Scientist: The target is UPF0235 protein HXS42_05410, from unclassified Theionarchaea.

Target sequence: MDLQAALSESDRGTLLHVRVIPGSRMYEISYDVWRKELRVKVMAHPQRGKANQDIVSFLERYFKNPVIVTGATSRSKTIRVDNSFKETTTILEGVVHE

Starting nanobody, numbered sequentially: QVQLQESGGGLVQPGGSLRLSCAASGLFYGVLEMSWYRQAPGKERELVATTTMSGTTQQYADSVKGRFTISRDNAKNTVSLQMNSLKPEDTAVYYCNLYVLKGRKAKDYWGQGTQVTVSS

Computed backbone of the complex, before any changes:
């Protein structure tokens, strides 16, 4: 499982390529091998516009200062974290469920 | 090729307002963030304001908070900086910046700058 395929390098941090699954019964990060994206399950419902805040709050458990840089109204998002590429990879190896 | 052209600079009295615009030409696939920087004579270039392409997050230098507002118009590929309550300390060349994902790495693109002078 090559988690780095869901990441891009940035001199302003690391970019996560994410597909959001709102309205879930649990918070979870998993990896989509085919799309080369992280799947991020959050509990907030999409119709209230709260999913973005819930995503950021959830990712703050693991990453520094997560910011949605693209895809504010889309399930497919690019999120910047203030962690190095190596640090981000290490964190993901500890949290991603298959 | 991406080319950035700033406009809206000029001479203004203290307490006045200016609106800077940055028009971008070329292909804009992969834009992550849009920013304004400034450089006063003898000083390093400093961040003034930035906004994510998503529009969800804006950051401002402490010296301009409450006076400057960054905004974007994705339909016209423009980013703007509304500058109110201008002070002589705001005198600088202002640069537009796009931060763009190319492949798996992000790169900066810079405009040529527009002069803002705040003086009586």

Colleague: Every structure and binding effect here is a computed prediction, with no experimental measurement behind it.

Scientist: The first step makes two mutations in the binder's CDR3, Y99F and R104Y. Y99 hydrogen-bonds to target S10 and D11 and rests against R12, while R104 bonds to the backbone of target Q4 and E9. Is the prediction a gain, a loss or a wash?

Colleague: A loss, with no reliable binding pose. Phenylalanine lacks tyrosine's hydroxyl, and tyrosine lacks arginine's charge and reach, so either could cost polar contacts. The starting design remains the running best.

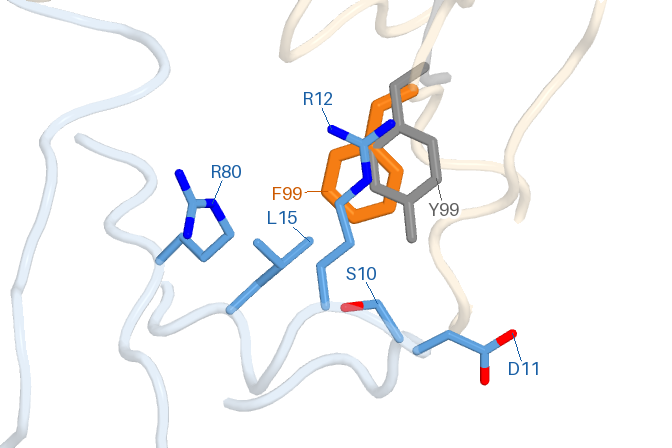
Y99F near target S10, D11 and R12, with the old side chain gray, the new one orange and target residues blue. Dashes in these pictures mark polar contacts in a single prediction; the description keeps to bonds found in a majority of the models.

Scientist: Next is E33F, in CDR1. E33 forms salt bridges with target R12 and R80 and touches V69. Is this variant predicted to bind better?

Colleague: No, worse, and it has no dependable pose. Both salt bridges go, and in these surroundings the ring apparently cannot make up for them.

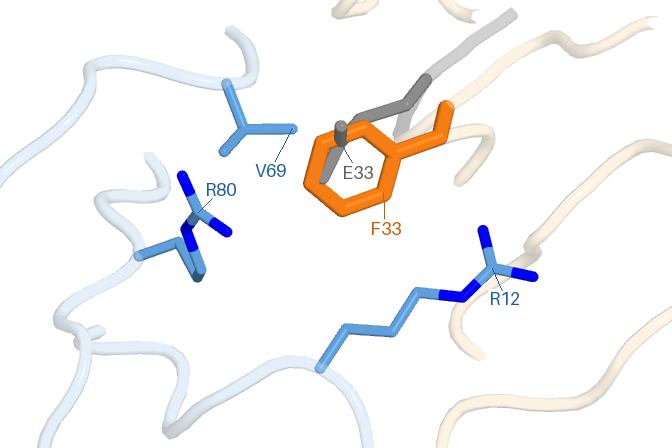
E33F beside target R12, V69 and R80.

Scientist: Take L32I with E33D. L32 lies against target L15 and V69, next to the salt-bridging E33. Summarise the expected consequence.

Colleague: Reduced binding, with the placement uncertain. Aspartate keeps the charge but may be too short to reach both arginines, though this pair cannot separate the two mutations.

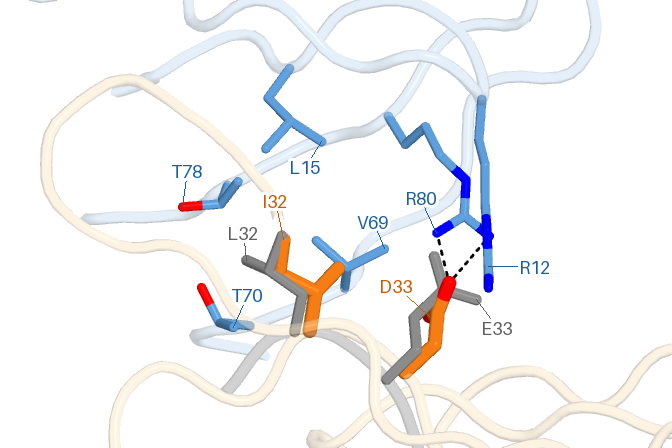
E33D and L32I near target R12, L15, V69 and R80.

Scientist: Now V31S, M53W and R104Y. V31 grazes target T70, M53 in CDR2 touches it and pairs backbones with V69, and R104 has its backbone bonds. Predicted gain, loss or wash?

Colleague: Loss. No convincing complex emerges, so contacts cannot explain it. R104Y is shared with the first step, but never appears alone.

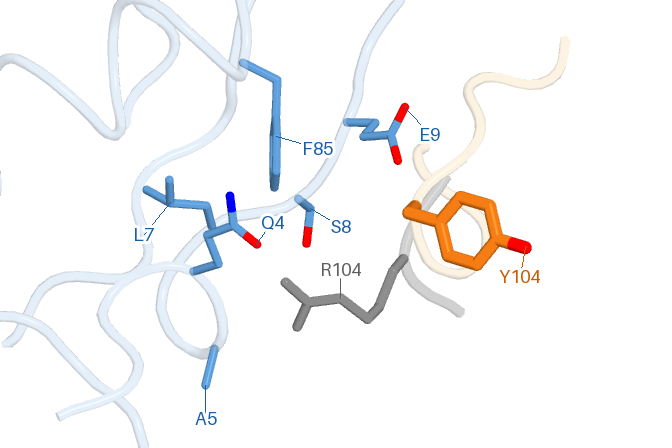
R104Y, laid onto the earlier design's pose, near target Q4, S8 and E9.

Scientist: What about S54H, R104H and K105S? S54 bonds to the backbone of target I68 and V69, R104 to that of Q4 and E9, and K105 skims E9. Is this the better predicted binder?

Colleague: No, it is worse, and its pose is unresolved. Histidine may crowd the serine's close fit, or fall short of the arginine's partners.

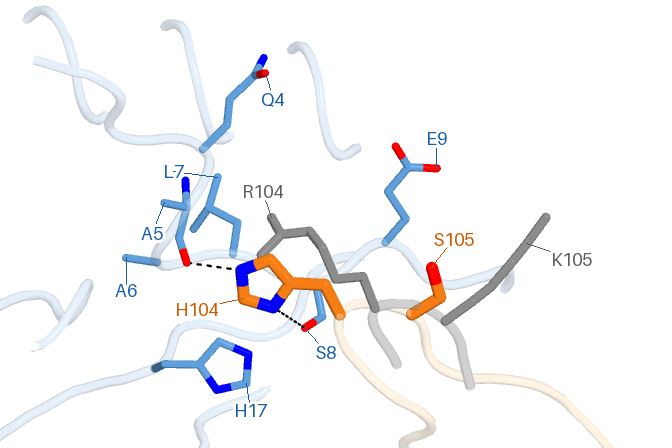
R104H and K105S near target Q4, S8, E9 and H17.

Scientist: Then N97I, L101V and R104K, all in CDR3. N97 hydrogen-bonds to target R12, L101 lightly brushes S8, L15 and H17, and R104 is as before. What is the modelled effect?

Colleague: Reduced binding, again without a trustworthy pose. Isoleucine cannot accept the bond from R12, valine is shorter than leucine, and lysine offers fewer bonding options than arginine. Any could contribute.

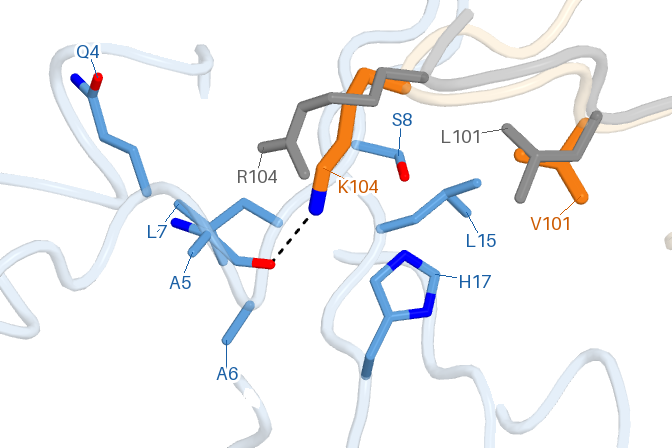
R104K and L101V near target Q4, S8, L15 and H17.

Scientist: Consider T50W and N97D. T50, in CDR2, has no consistent target contact, and N97 has its bond to target R12. Gain, loss or wash in the prediction?

Colleague: Gain, and both enter the running best. D97 turns the hydrogen bond into a salt bridge, while W50 just reaches target R12, V67 and R80. Charge pairing and added surface are both plausible causes.

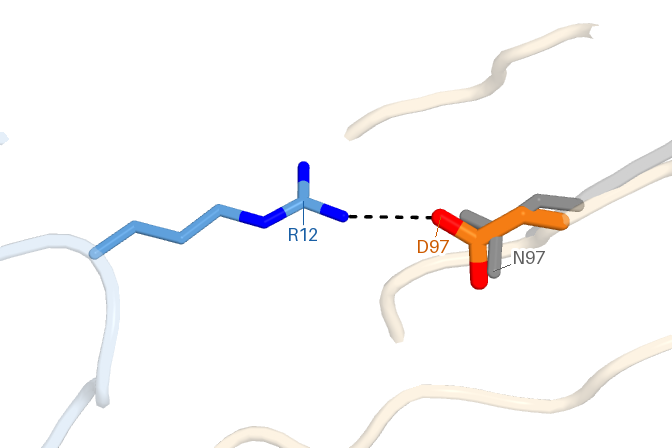
N97D beside target R12.

Scientist: On that design comes L32I alone, where leucine contacts target L15 and V69. Is it predicted to be better?

Colleague: Yes, and it is carried forward. I32 keeps both contacts and adds target T70, while binder W50 settles against target V67 and binder L101 against L15. The branched side chain seems to fit this hydrophobic patch better. That casts suspicion on E33D in the earlier pair, although the background differs.

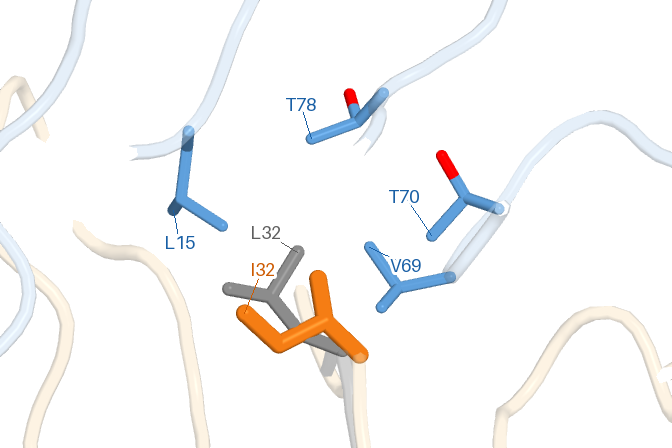
L32I among target L15, V69, T70 and T78.

Scientist: Next, T57Y in CDR2. The threonine only grazes target V67. Summarise the predicted consequence.

Colleague: Greatly reduced binding, with no credible pose. The larger ring may not fit the interface as it is currently arranged.

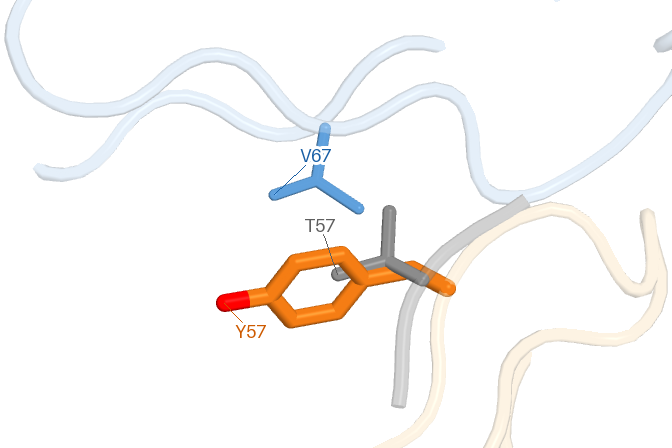
T57Y beside target V67.

Scientist: And T57Y with Y99E? T57 has that light touch, and Y99 bonds to target S10 and D11 and leans on R12. Predicted gain, loss or wash?

Colleague: A large loss, and the binder is not placed reliably. Putting a negative charge near target D11 does not rescue Y57 here.

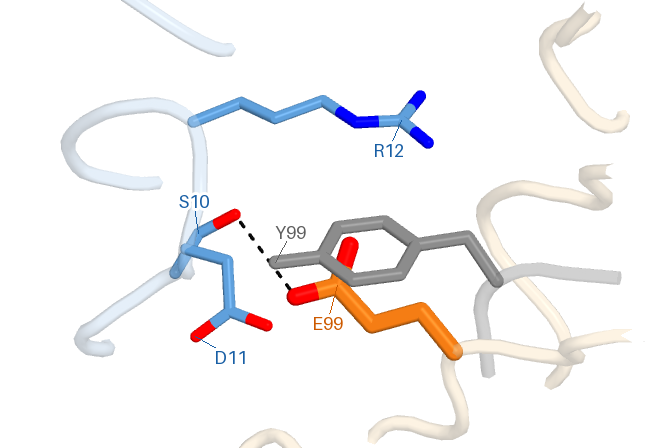
Y99E near target S10, D11 and R12.

Scientist: Now Y99F and D108S. Y99 has those same contacts, and D108 in CDR3 salt-bridges target R12 while sitting near the like-charged D11. Do the predictions favor it?

Colleague: No, it comes out worse. F99 touches target S10, R12 and R80 without the hydrogen bonds, and S108 makes only glancing contact. Binder M53 and S54 also lose bonds to the backbone of target V69 and I68. The lost polar contacts probably outweigh any relief of repulsion.

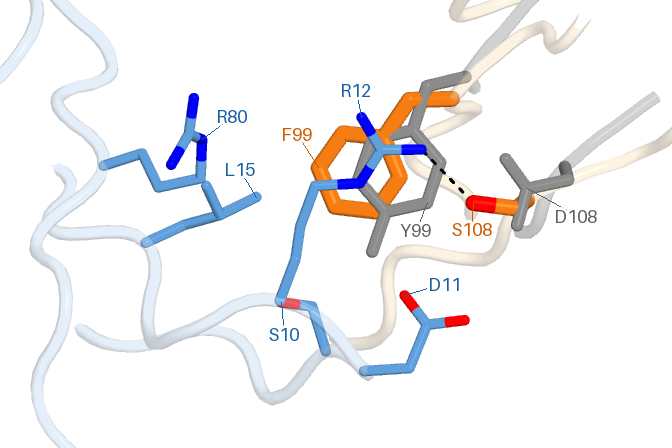
Y99F and D108S near target S10, D11, R12 and R80.

Scientist: Take W50V and S54V. W50 rests on target V67, and S54 nestles against I68, V69, T70 and A72, bonding to the backbone there. What consequence is expected?

Colleague: Sharply reduced binding, with no settled pose. One valine removes a broad ring and the other a hydroxyl, and either might matter.

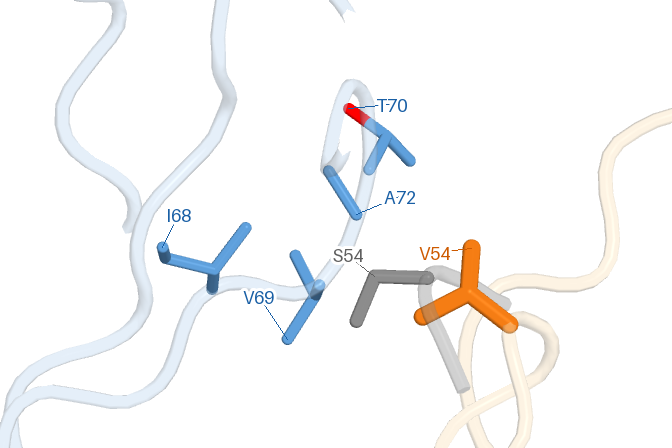
S54V near target I68, V69, T70 and A72.

Scientist: Next are E33F, T57Y and Y99E together. E33 bridges target R12 and R80, T57 skims V67, and Y99 bonds to S10 and D11. Is that a computed gain, loss or wash?

Colleague: Gain, and all three join the running best. F33 spreads across target S10, R12, L15, V69 and R80. Y57 lies on target V67 and bonds to N65, and E99 bonds to the backbone of target D11 despite their like charges. Binder S35, Y37 and L47 now engage target R12, while binder I32, W50 and M53 each give up a contact.

Scientist: Yet each appears earlier in a variant predicted to be worse.

Colleague: Yes, and only E33F separates this from the T57Y and Y99E pair. I infer that F33 rearranges the interface around target R12 so that the other two fit. These mutations appear to depend on their neighbors.

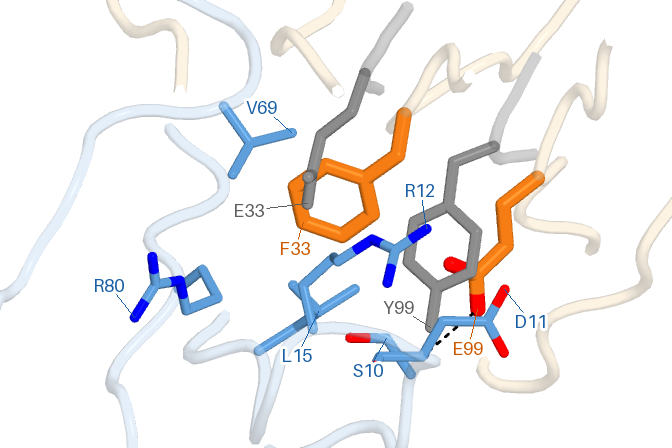
E33F and Y99E near target S10, D11, R12, L15, V69 and R80.

Scientist: Then D97N and A106V, in CDR3. D97 now sits near the like-charged target D11, and A106 grazes E9. Is this variant predicted to bind better?

Colleague: Yes, and both are kept. N97 has no lasting contact, and V106 lightly meets target S8, E9, S10 and L15. Binder E99 gains a salt bridge to target R12 and binder L101 reaches target H17, though binder S35, T52 and S54 lose contacts. Less repulsion or better filling could explain it. Aspartate at 97 seems useful only while it pairs with R12.

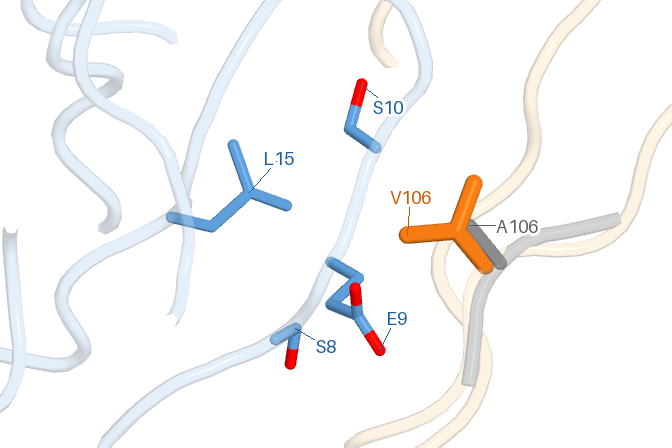
A106V near target S8, E9, S10 and L15.

Scientist: Now D108S alone. D108 lies close to target D11, with no salt bridge at this point. Summarise the predicted effect.

Colleague: Enhanced binding, making this the running best. S108 only brushes D11, and binder E99 gains contact with target S10 while losing its bridge to R12. Removing repulsion is the likely benefit. In the earlier pairing with Y99F, this mutation also sacrifices a salt bridge of its own.

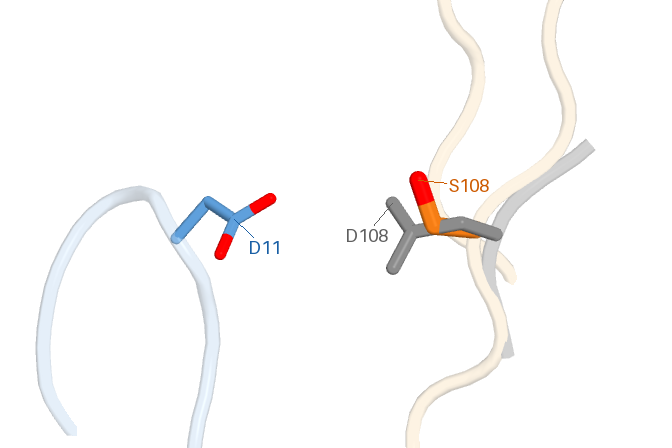
D108S beside target D11.

Scientist: What about F33T, Y57Q and S108K? F33 covers target R12, L15, V69 and R80, Y57 rests on V67, and S108 skims D11. Predicted gain, loss or wash?

Colleague: A large loss, without a believable pose. Lysine might complement D11, but removing two rings probably costs too much packing. Their shares cannot be separated.

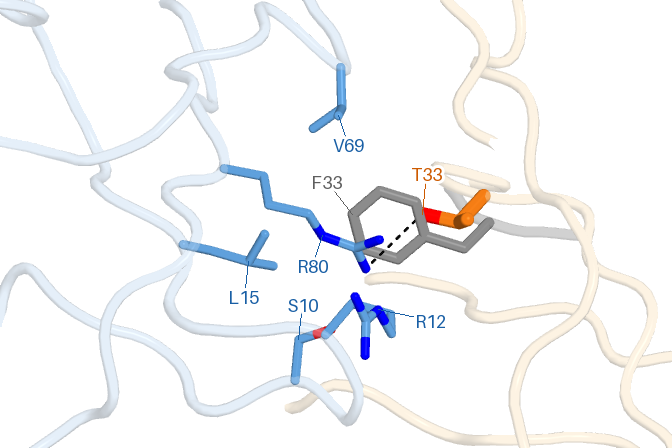
F33T near target R12, L15, V69 and R80.

Scientist: And F33W alone, where phenylalanine touches those same four target residues? Is it expected to be the better binder?

Colleague: No, far worse. W33 keeps those contacts and adds target S10, which binder V106 also meets, but binder E99 loses its bond and packing there. The bigger ring may displace E99, though these small changes hardly explain so large a drop.

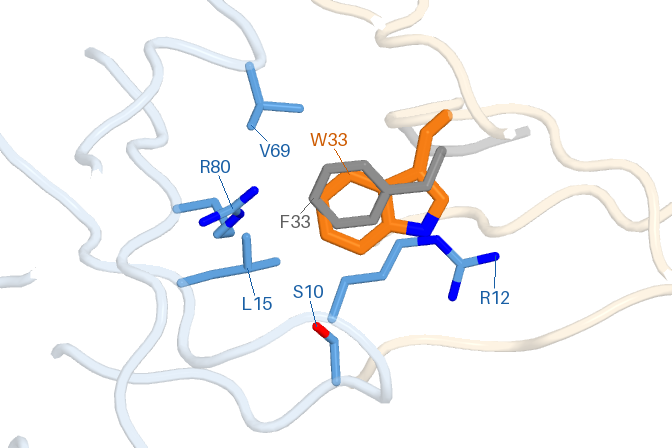
F33W near target S10, R12, L15, V69 and R80.

Scientist: Next, S35G in CDR1 and R104S. S35 grazes target R12. R104 now bonds to the backbone of target A5 and K36, bonds through its own backbone to S8, and lies against H17. What is the predicted consequence?

Colleague: Greatly reduced binding. S104 keeps only the bond to S8, and G35 still grazes R12. Binder N97 gains a bond to R12 as L47 loses contact with it. Losing arginine's reach is the likelier cause, though glycine could also loosen the binder.

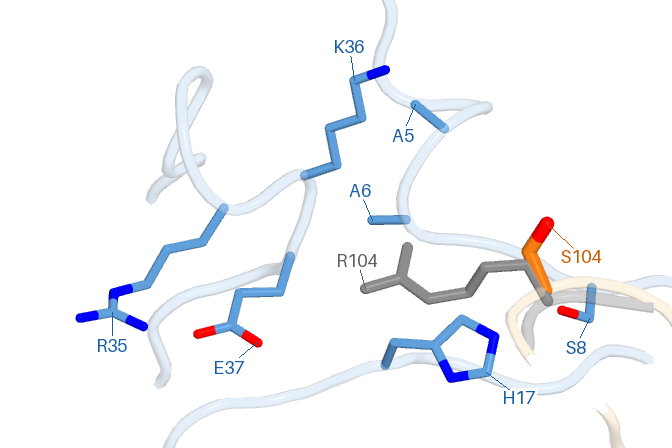
R104S near target A5, S8, H17 and K36.

Scientist: Which design is best overall?

Colleague: The one carrying L32I, E33F, T50W, T57Y, Y99E, A106V and D108S, with position 97 back to asparagine. It is predicted to bind far better than the start, with a confidently modelled interface.

Final sequence: QVQLQESGGGLVQPGGSLRLSCAASGLFYGVIFMSWYRQAPGKERELVAWTTMSGTYQQYADSVKGRFTISRDNAKNTVSLQMNSLKPEDTAVYYCNLEVLKGRKVKSYWGQGTQVTVSS

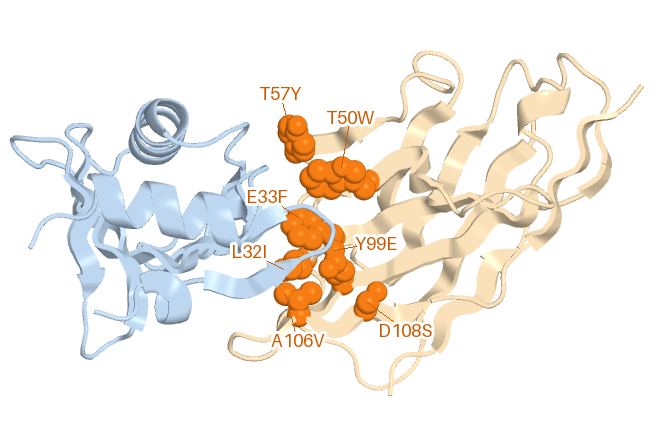
The final complex, with the target pale blue, the binder pale orange and side chains differing from the start as orange spheres.

Scientist: So what does this target want from a binder?

Colleague: The predictions favor hydrophobic cover over the target's strands: binder I32 on target V69, F33 across L15 and V69, Y57 on V67, and L101 on L15 and H17. They also favor surrounding target R12, with binder F33 and W50 against it and R80, framework L47 alongside, and framework Y37 supplying a hydrogen bond.

In CDR3, they favor a hydrogen-bonding side chain at binder 99, here glutamate, for target S10 and D11. Arginine at binder 104 reaches the backbone of target A5 and K36. Every variant replacing it fares worse, although each carries other mutations too.

They disfavor tryptophan at binder 33, and acids at 97 or 108 that sit near target D11 without a salt bridge. F33, Y57 and E99 are best kept as a set, since their predicted benefit appears only when all three are present.